The target was a CRISPR-associated protein from Halobacteria.

Target sequence: MDRYWVTTGSTNAEAVVNPLAAACTEWEYVPNHIYLLSNPGVESHLDRVIDLVETIVEAYGGDTPTVECTSLESETNFQAIVDHFRDAIEAAKAADGEVVVDVTPGRKFMSAIAFQAGIRFEATKVCYLHVHSGKLFGRVYADLPRSATTLYDFREVFA

Starting minibinder sequence: HPRPKTPEDRAKAAQMKEAVEKGAKGELTPEFTHLLNVYRQWAPDGPEMARRHVKIYLAFSEAIDDQADFDRAIEVVERALA

The predicted pose of the binder on its target:
Amino acid sequence: MDRYWVTTGSTNAEAVVNPLAAACTEWEYVPNHIYLLSNPGVESHLDRVIDLVETIVEAYGGDTPTVECTSLESETNFQAIVDHFRDAIEAAKAADGEVVVDVTPGRKFMSAIAFQAGIRFEATKVCYLHVHSGKLFGRVYADLPRSATTLYDFREVFA
Amino acid sequence: HPRPKTPEDRAKAAQMKEAVEKGAKGELTPEFTHLLNVYRQWAPDGPEMARRHVKIYLAFSEAIDDQADFDRAIEVVERALA
Repeated sequence: MDRYWVTTGSTNAEAVVNPLAAACTEWEYVPNHIYLLSNPGVESHLDRVIDLVETIVEAYGGDTPTVECTSLESETNFQAIVDHFRDAIEAAKAADGEVVVDVTPGRKFMSAIAFQAGIRFEATKVCYLHVHSGKLFGRVYADLPRSATTLYDFREVFA
Repeated sequence: HPRPKTPEDRAKAAQMKEAVEKGAKGELTPEFTHLLNVYRQWAPDGPEMARRHVKIYLAFSEAIDDQADFDRAIEVVERALA
């Protein structure tokens, strides 16, 4: 079964990859397709993010995932942000697969759009990783105390 | 999608390799102690889970040179915790 993961790039690589690592661990959800949103402010950080995504998926026993990037010319191209999330959700449905929309990383308005798209276009899960203290920011999931994070599926939280 | 290694990345990898070899001799540097703590955190879920998360930690914290350095780090950590 194809398993899709759609998320937003950030200058903080751990913010992008920690929800994925948590989902692999706690949901046993190891994706084989990654959709990653980019914009000029984060573009120079994406090689590290992609390398870490591949490392995480492979560490959880998955094959190297495909990674597709949506490159925004401006971070406020709201329609292109909607399209990024919708396209990933529609690709998963066309493949009779699953899709998790990750709303954790990125600017607040990007997360708001991702959440709305996940609900509107019926993603399988809408993922949010809550790290309980700001003092823990900067640490990768493997290095976070297990009691200091909570992985939410917002579709279940608001059901 | 590997990224080009910088001199800083190579220095971090060398520092971790040195910390592992000191740990093999019984010296508990801060770097090695932290590696033990990552392993211990995940060990209740089994050694494969612990090795998995040590690998992710090593990849995130610095550029990892190769699989042999990872295998050596795991060997030393598991011997220290036996």

All structures and binding effects described here were computed, and only experiments could confirm them.

## Trial 1: Y57N

Y57N was predicted to be strongly deleterious relative to the starting design. Tyr57, in the binder's third helix, had rested against target Asp143, whereas the shorter asparagine only grazed target Val140, Ala142 and Asp143. Binder His34 also lost its packing with that aspartate, suggesting that the large ring helped hold this patch together.

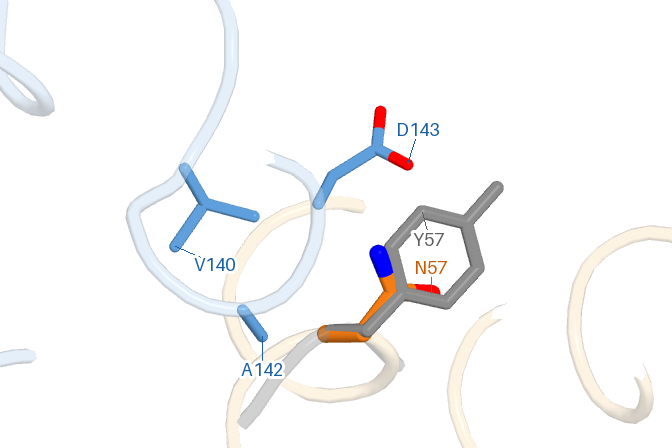
Y57N beside target Val140, Ala142 and Asp143, with the old side chain in gray, the new one in orange and target residues in blue. Only one of the repeated predictions is pictured each time, with dashes for its possible hydrogen bonds; the discussion ignores those that don't recur across predictions.

## Trial 2: I56L and F60L

Together, I56L and F60L were predicted to be very harmful. In the third helix, binder Ile56 had contacted target Ile56, Ala59, Tyr60 and Ala142, while binder Phe60 had nestled among target Glu14, Arg48, Leu52 and Val140. The variant could not be placed reliably, so its contacts were unknown. Keeping both positions hydrophobic was apparently not enough.

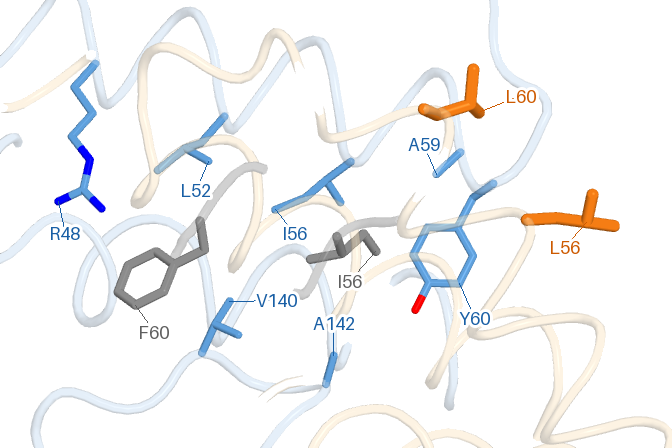
I56L and F60L superimposed on the earlier design's pose, near target Arg48, Leu52, Ile56, Tyr60 and Val140.

## Trial 3: D45A and F60L

Pairing D45A with F60L was predicted to be severely damaging. Alanine removed the salt bridge between Asp45, in the binder's second helix, and target Arg146. Leucine still touched target Leu52 and Val140, but exchanged the ring's contacts with target Glu14 and Arg48 for Thr55 and Ile56. The backbone hydrogen bond to target Arg48 also disappeared. Either replacement could have contributed.

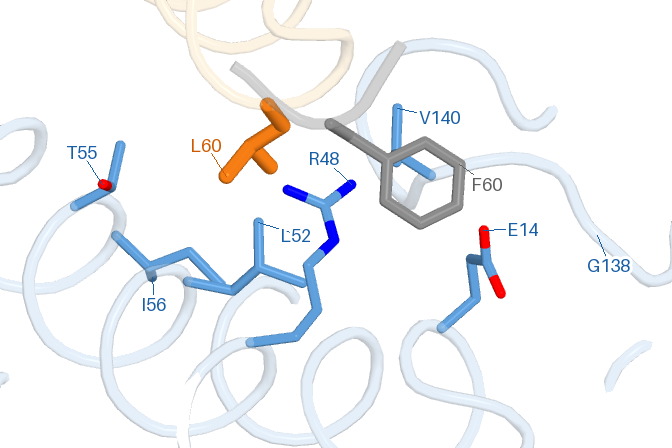
F60L among target Glu14, Arg48, Leu52, Thr55, Ile56 and Val140.

## Trial 4: A59P

A59P was predicted to be harmful. Binder Ala59 had only brushed target Leu52 and Thr55, and proline retained a faint contact with the latter. Proline lacks the backbone amide hydrogen that a helix uses for bonding, so strain in the third helix was a plausible cause. Farther away, binder His1 lost its hold on target Asp47.

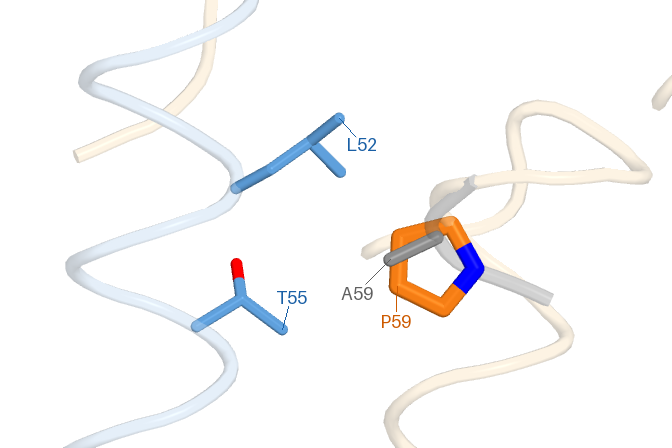
A59P next to target Leu52 and Thr55.

## Trial 5: I56N

The replacement I56N was predicted to be neutral and was not kept. Asparagine stayed against target Ile56 and Tyr60, lost contact with target Ala59 and Ala142, and formed a hydrogen bond to the tyrosine. That bond may have offset the reduced hydrophobic packing, although several contacts elsewhere changed too.

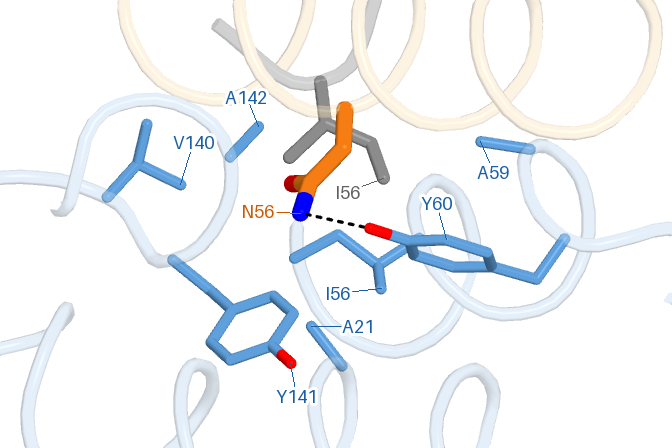
I56N with target Ile56, Ala59, Tyr60 and Ala142.

## Trial 6: D45E

D45E was predicted to be harmless, but offered no gain and was set aside. Glutamate is one methylene longer than aspartate and carries the same charge. It preserved the salt bridge to target Arg146, whose flexible side chain could presumably accommodate either length.

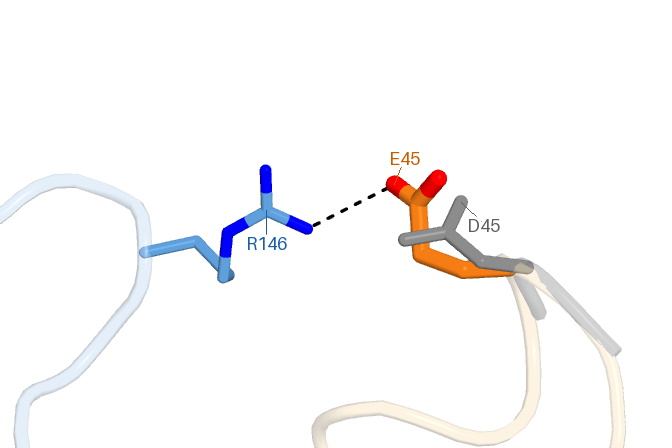
D45E beside target Arg146.

## Trial 7: D45E and R52K

D45E combined with R52K was predicted to be tolerated, leaving the starting sequence as the best design so far. Glutamate again paired with target Arg146. In the third helix, binder Arg52 had lain against target Ala59 and Tyr60 and donated a hydrogen bond to the alanine's backbone. Lysine kept the packing without that bond, which suggested the bond was dispensable.

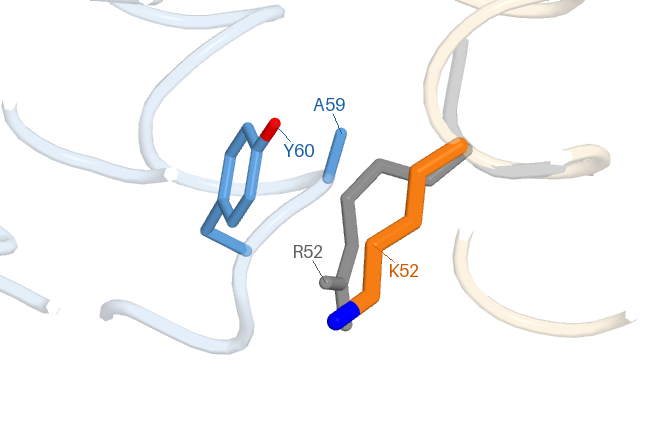
R52K alongside target Ala59 and Tyr60.

## Trial 8: F60K

F60K was predicted to be highly deleterious. Lysine retained contacts with target Glu14, Leu52 and Val140 and the backbone hydrogen bond to target Arg48. It even added a salt bridge to target Glu14 and a hydrogen bond to the backbone of target Gly138. These probably could not repay the loss of a broad, nonpolar ring and the cost of stripping water from a charged group.

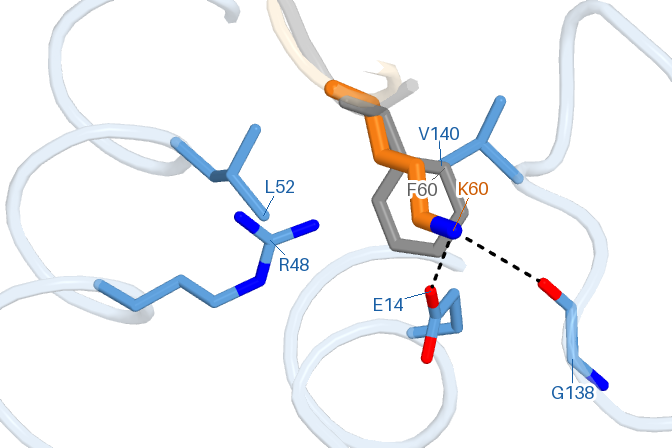
F60K surrounded by target Glu14, Arg48, Leu52, Gly138 and Val140.

## Trial 9: F60L

On its own, F60L was predicted to be severely damaging. No dependable binding pose emerged, so the new contacts could not be assessed. Branched leucine may have filled the space by target Leu52 and Val140 less well than flat phenylalanine. This replacement alone could have accounted for trials 2 and 3, leaving the effects of I56L and D45A unresolved.

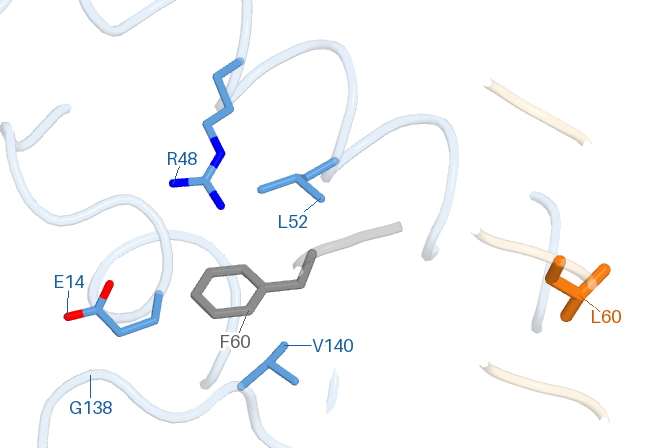
F60L overlaid on the earlier design's pose, with target Glu14, Arg48, Leu52 and Val140.

## Trial 10: R52P

R52P was predicted to be very harmful. Proline lost the arginine's contacts with target Ala59 and Tyr60, the binder shifted, and its His1 came away from target Asp47 and Ile50. Since lysine had been tolerated here, the likely causes were the loss of a long side chain and distortion of the third helix.

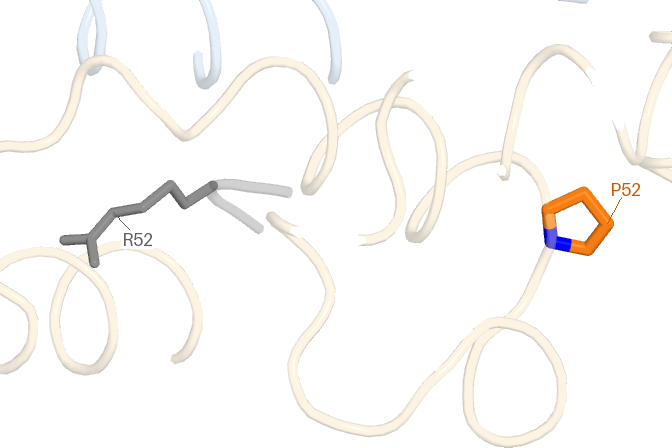
R52P with the old binder superimposed on the new pose and no target residue near enough to draw.

## Trial 11: H53K and F60W

The combination of H53K and F60W was predicted to be strongly deleterious. Binder His53, in the third helix, had formed hydrogen bonds to target Thr25 and Tyr60, while lysine kept only its packing against target Ala142. Tryptophan preserved most of the phenylalanine's contacts and reached target Ala13. The lost bonds or the bulkier ring could have been responsible, but neither replacement was tested alone.

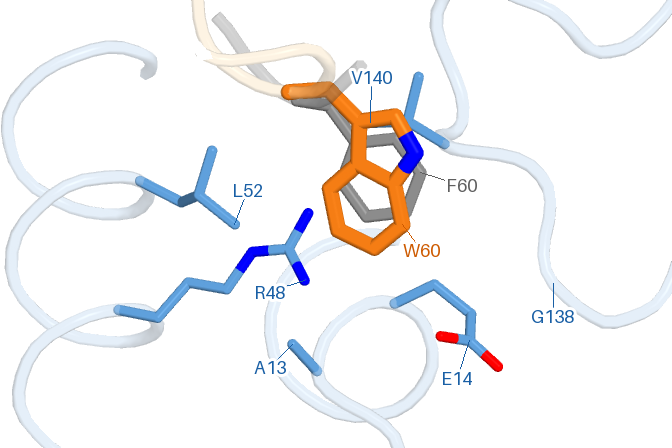
F60W among target Ala13, Glu14, Arg48, Leu52 and Val140.

## Trial 12: Q41N

Q41N was predicted to be damaging. From the second helix, binder Gln41 had hydrogen-bonded to the backbone of target Ala142 and Leu144. Asparagine bonded to target Leu144 and Arg146 instead. Both side chains end in an amide, so the longer reach of glutamine seemed to suit this stretch of backbone better.

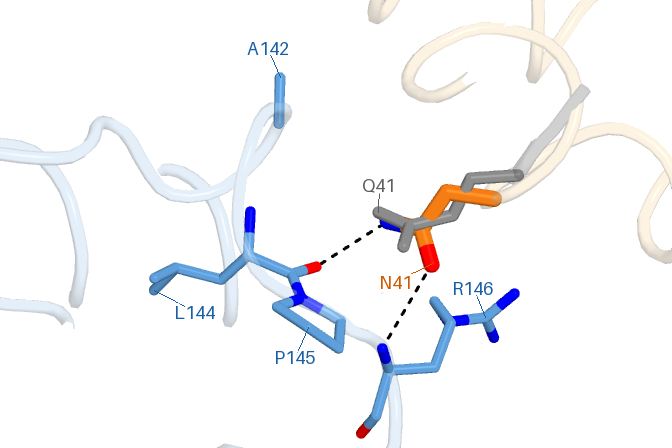
Q41N beside target Ala142, Leu144, Pro145 and Arg146.

## Trial 13: R3Y

R3Y was predicted to be beneficial, and the variant became the best design so far. Arg3, in the binder's N-terminal loop, had touched target Asp47 and Arg48, bringing two positively charged arginines close together. Tyrosine kept both contacts and added target Asp51. Relief of the repulsion, along with broader packing, probably explained the gain.

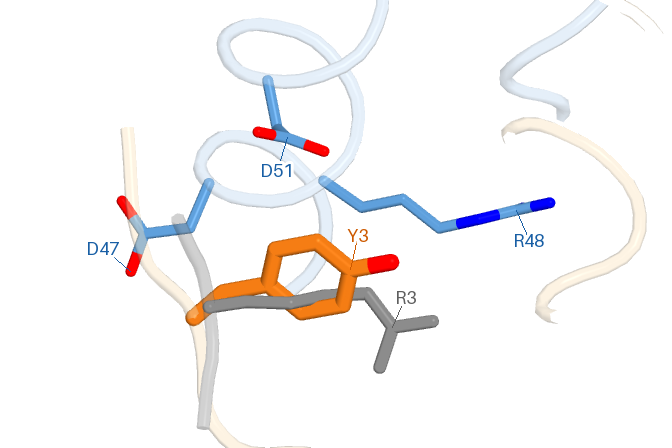
R3Y next to target Asp47, Arg48 and Asp51.

## Trial 14: W42Q and Y57K

Added to the R3Y design, W42Q and Y57K were predicted to be severely harmful. Trp42, in the binder's second helix, had spanned target Thr25, Tyr141, Ala142 and Arg146 and hydrogen-bonded to the alanine's backbone. Glutamine offered only a hydrogen bond to target Arg146. Binder Lys57 gained a salt bridge to target Asp143, but this apparently could not compensate for removing both aromatic side chains.

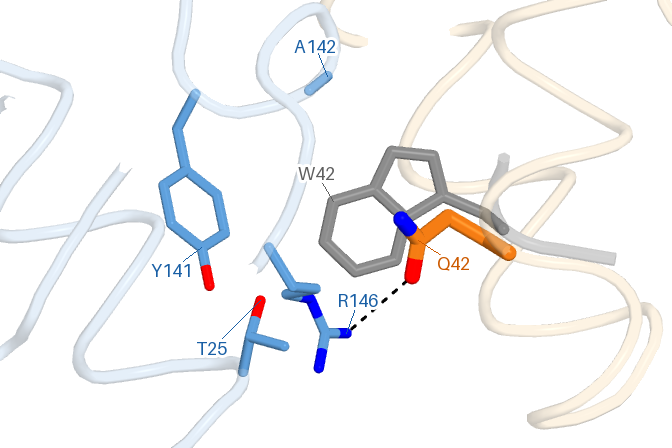
W42Q with target Thr25, Tyr141, Ala142 and Arg146.

## Trial 15: H1Y and R52M

H1Y together with R52M was predicted to be highly damaging. At the binder's N-terminus, His1 had contacted target Asp47, Ile50 and Asp51, with a hydrogen bond to Asp47 and a backbone hydrogen bond to target Glu54. Tyrosine made no lasting contact, whereas binder Met52 still lay against target Ala59 and Tyr60. The contacts pointed toward H1Y, though the pairing left this unproven.

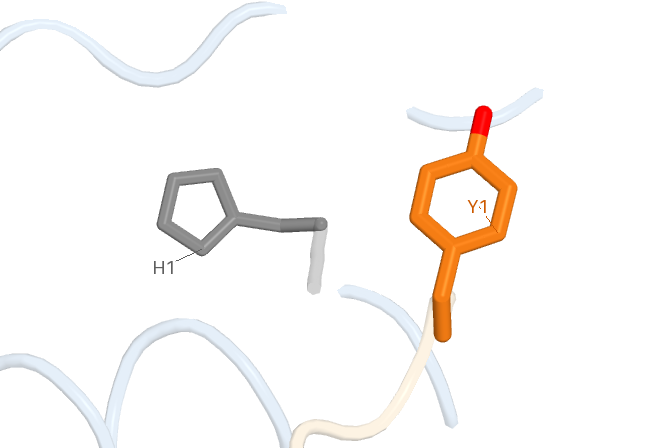
H1Y with the old binder overlaid on the new pose and no target residue within drawing range.

## Trial 16: D45E

In the R3Y background, D45E was predicted to be neutral and was not carried forward. The salt bridge to target Arg146 persisted, and binder Gln41 stopped packing against that arginine at no evident cost.

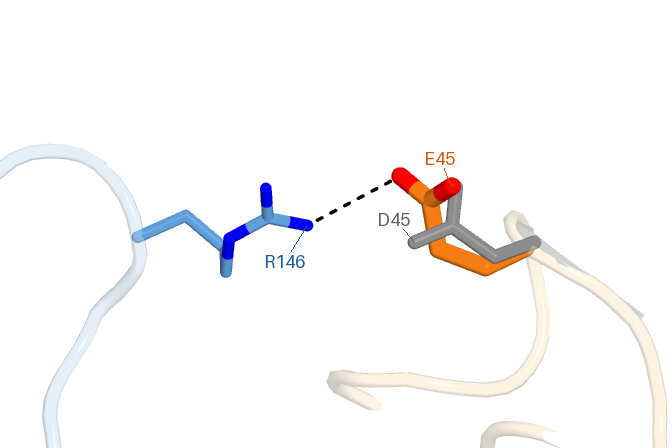
D45E near target Arg146.

## Trial 17: M49E and E62Y

M49E and E62Y were jointly predicted to be advantageous, and both joined R3Y in the best design so far. In the third helix, binder Met49 had scarcely reached target Tyr60, whereas glutamate packed against it and formed a hydrogen bond, a natural pairing of carboxylate and hydroxyl. Farther along that helix, binder Glu62 had formed a salt bridge with target Arg48, while tyrosine found no stable target partner. The new hydrogen bond may have helped, but neither replacement was isolated, and the contacts suggested no benefit from E62Y.

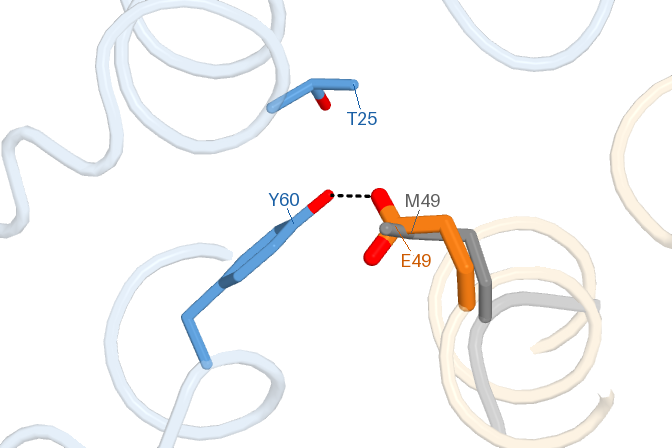
M49E beside target Thr25 and Tyr60.

## Trial 18: F60R

Against this updated design, F60R was predicted to be deleterious and was dropped. Arginine kept the packing with target Leu52 and Val140 and formed a salt bridge to target Glu14. However, it lost the backbone hydrogen bond to target Arg48 and placed a positive charge near that residue. As with lysine, an ion pair seemed a poor exchange for the phenyl ring.

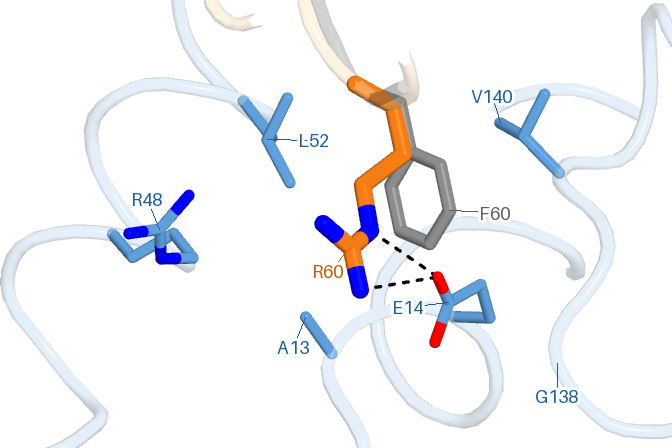
F60R among target Ala13, Glu14, Arg48, Leu52 and Val140.

## The best design

The best design overall carried R3Y, M49E and E62Y. It was predicted to be a large improvement on the start, and its interface was modelled with confidence.

Final sequence: HPYPKTPEDRAKAAQMKEAVEKGAKGELTPEFTHLLNVYRQWAPDGPEEARRHVKIYLAFSYAIDDQADFDRAIEVVERALA

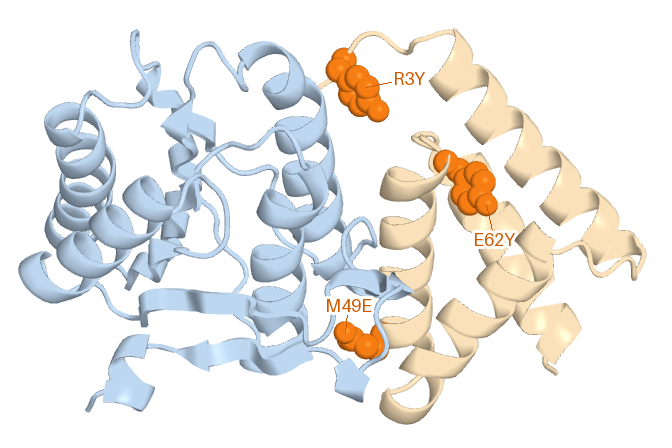
The whole final complex, with the target in pale blue, the binder in pale orange and side chains that differ from the start as orange spheres.

## What the predictions favored

The clearest preference was for phenylalanine at binder position 60, against target Leu52 and Val140. The predictions also favored binder Tyr57 against target Asp143, the long amide of binder Gln41 reaching the target backbone, and uncharged Tyr3 on the binder beside target Arg48. Paired replacements gave less direct support for binder His1 and His53 as hydrogen-bonding partners, Trp42 as a broad aromatic contact, and Glu49 together with Tyr62.

Other binder positions allowed more choice: either acidic residue at 45 opposite target Arg146, arginine or lysine at 52, and isoleucine or asparagine at 56. The predictions disfavored proline at binder positions 52 and 59 in the third helix, positive charge close to target Arg48, and exchanging the interface's aromatic rings for smaller or charged side chains, even when a new salt bridge resulted.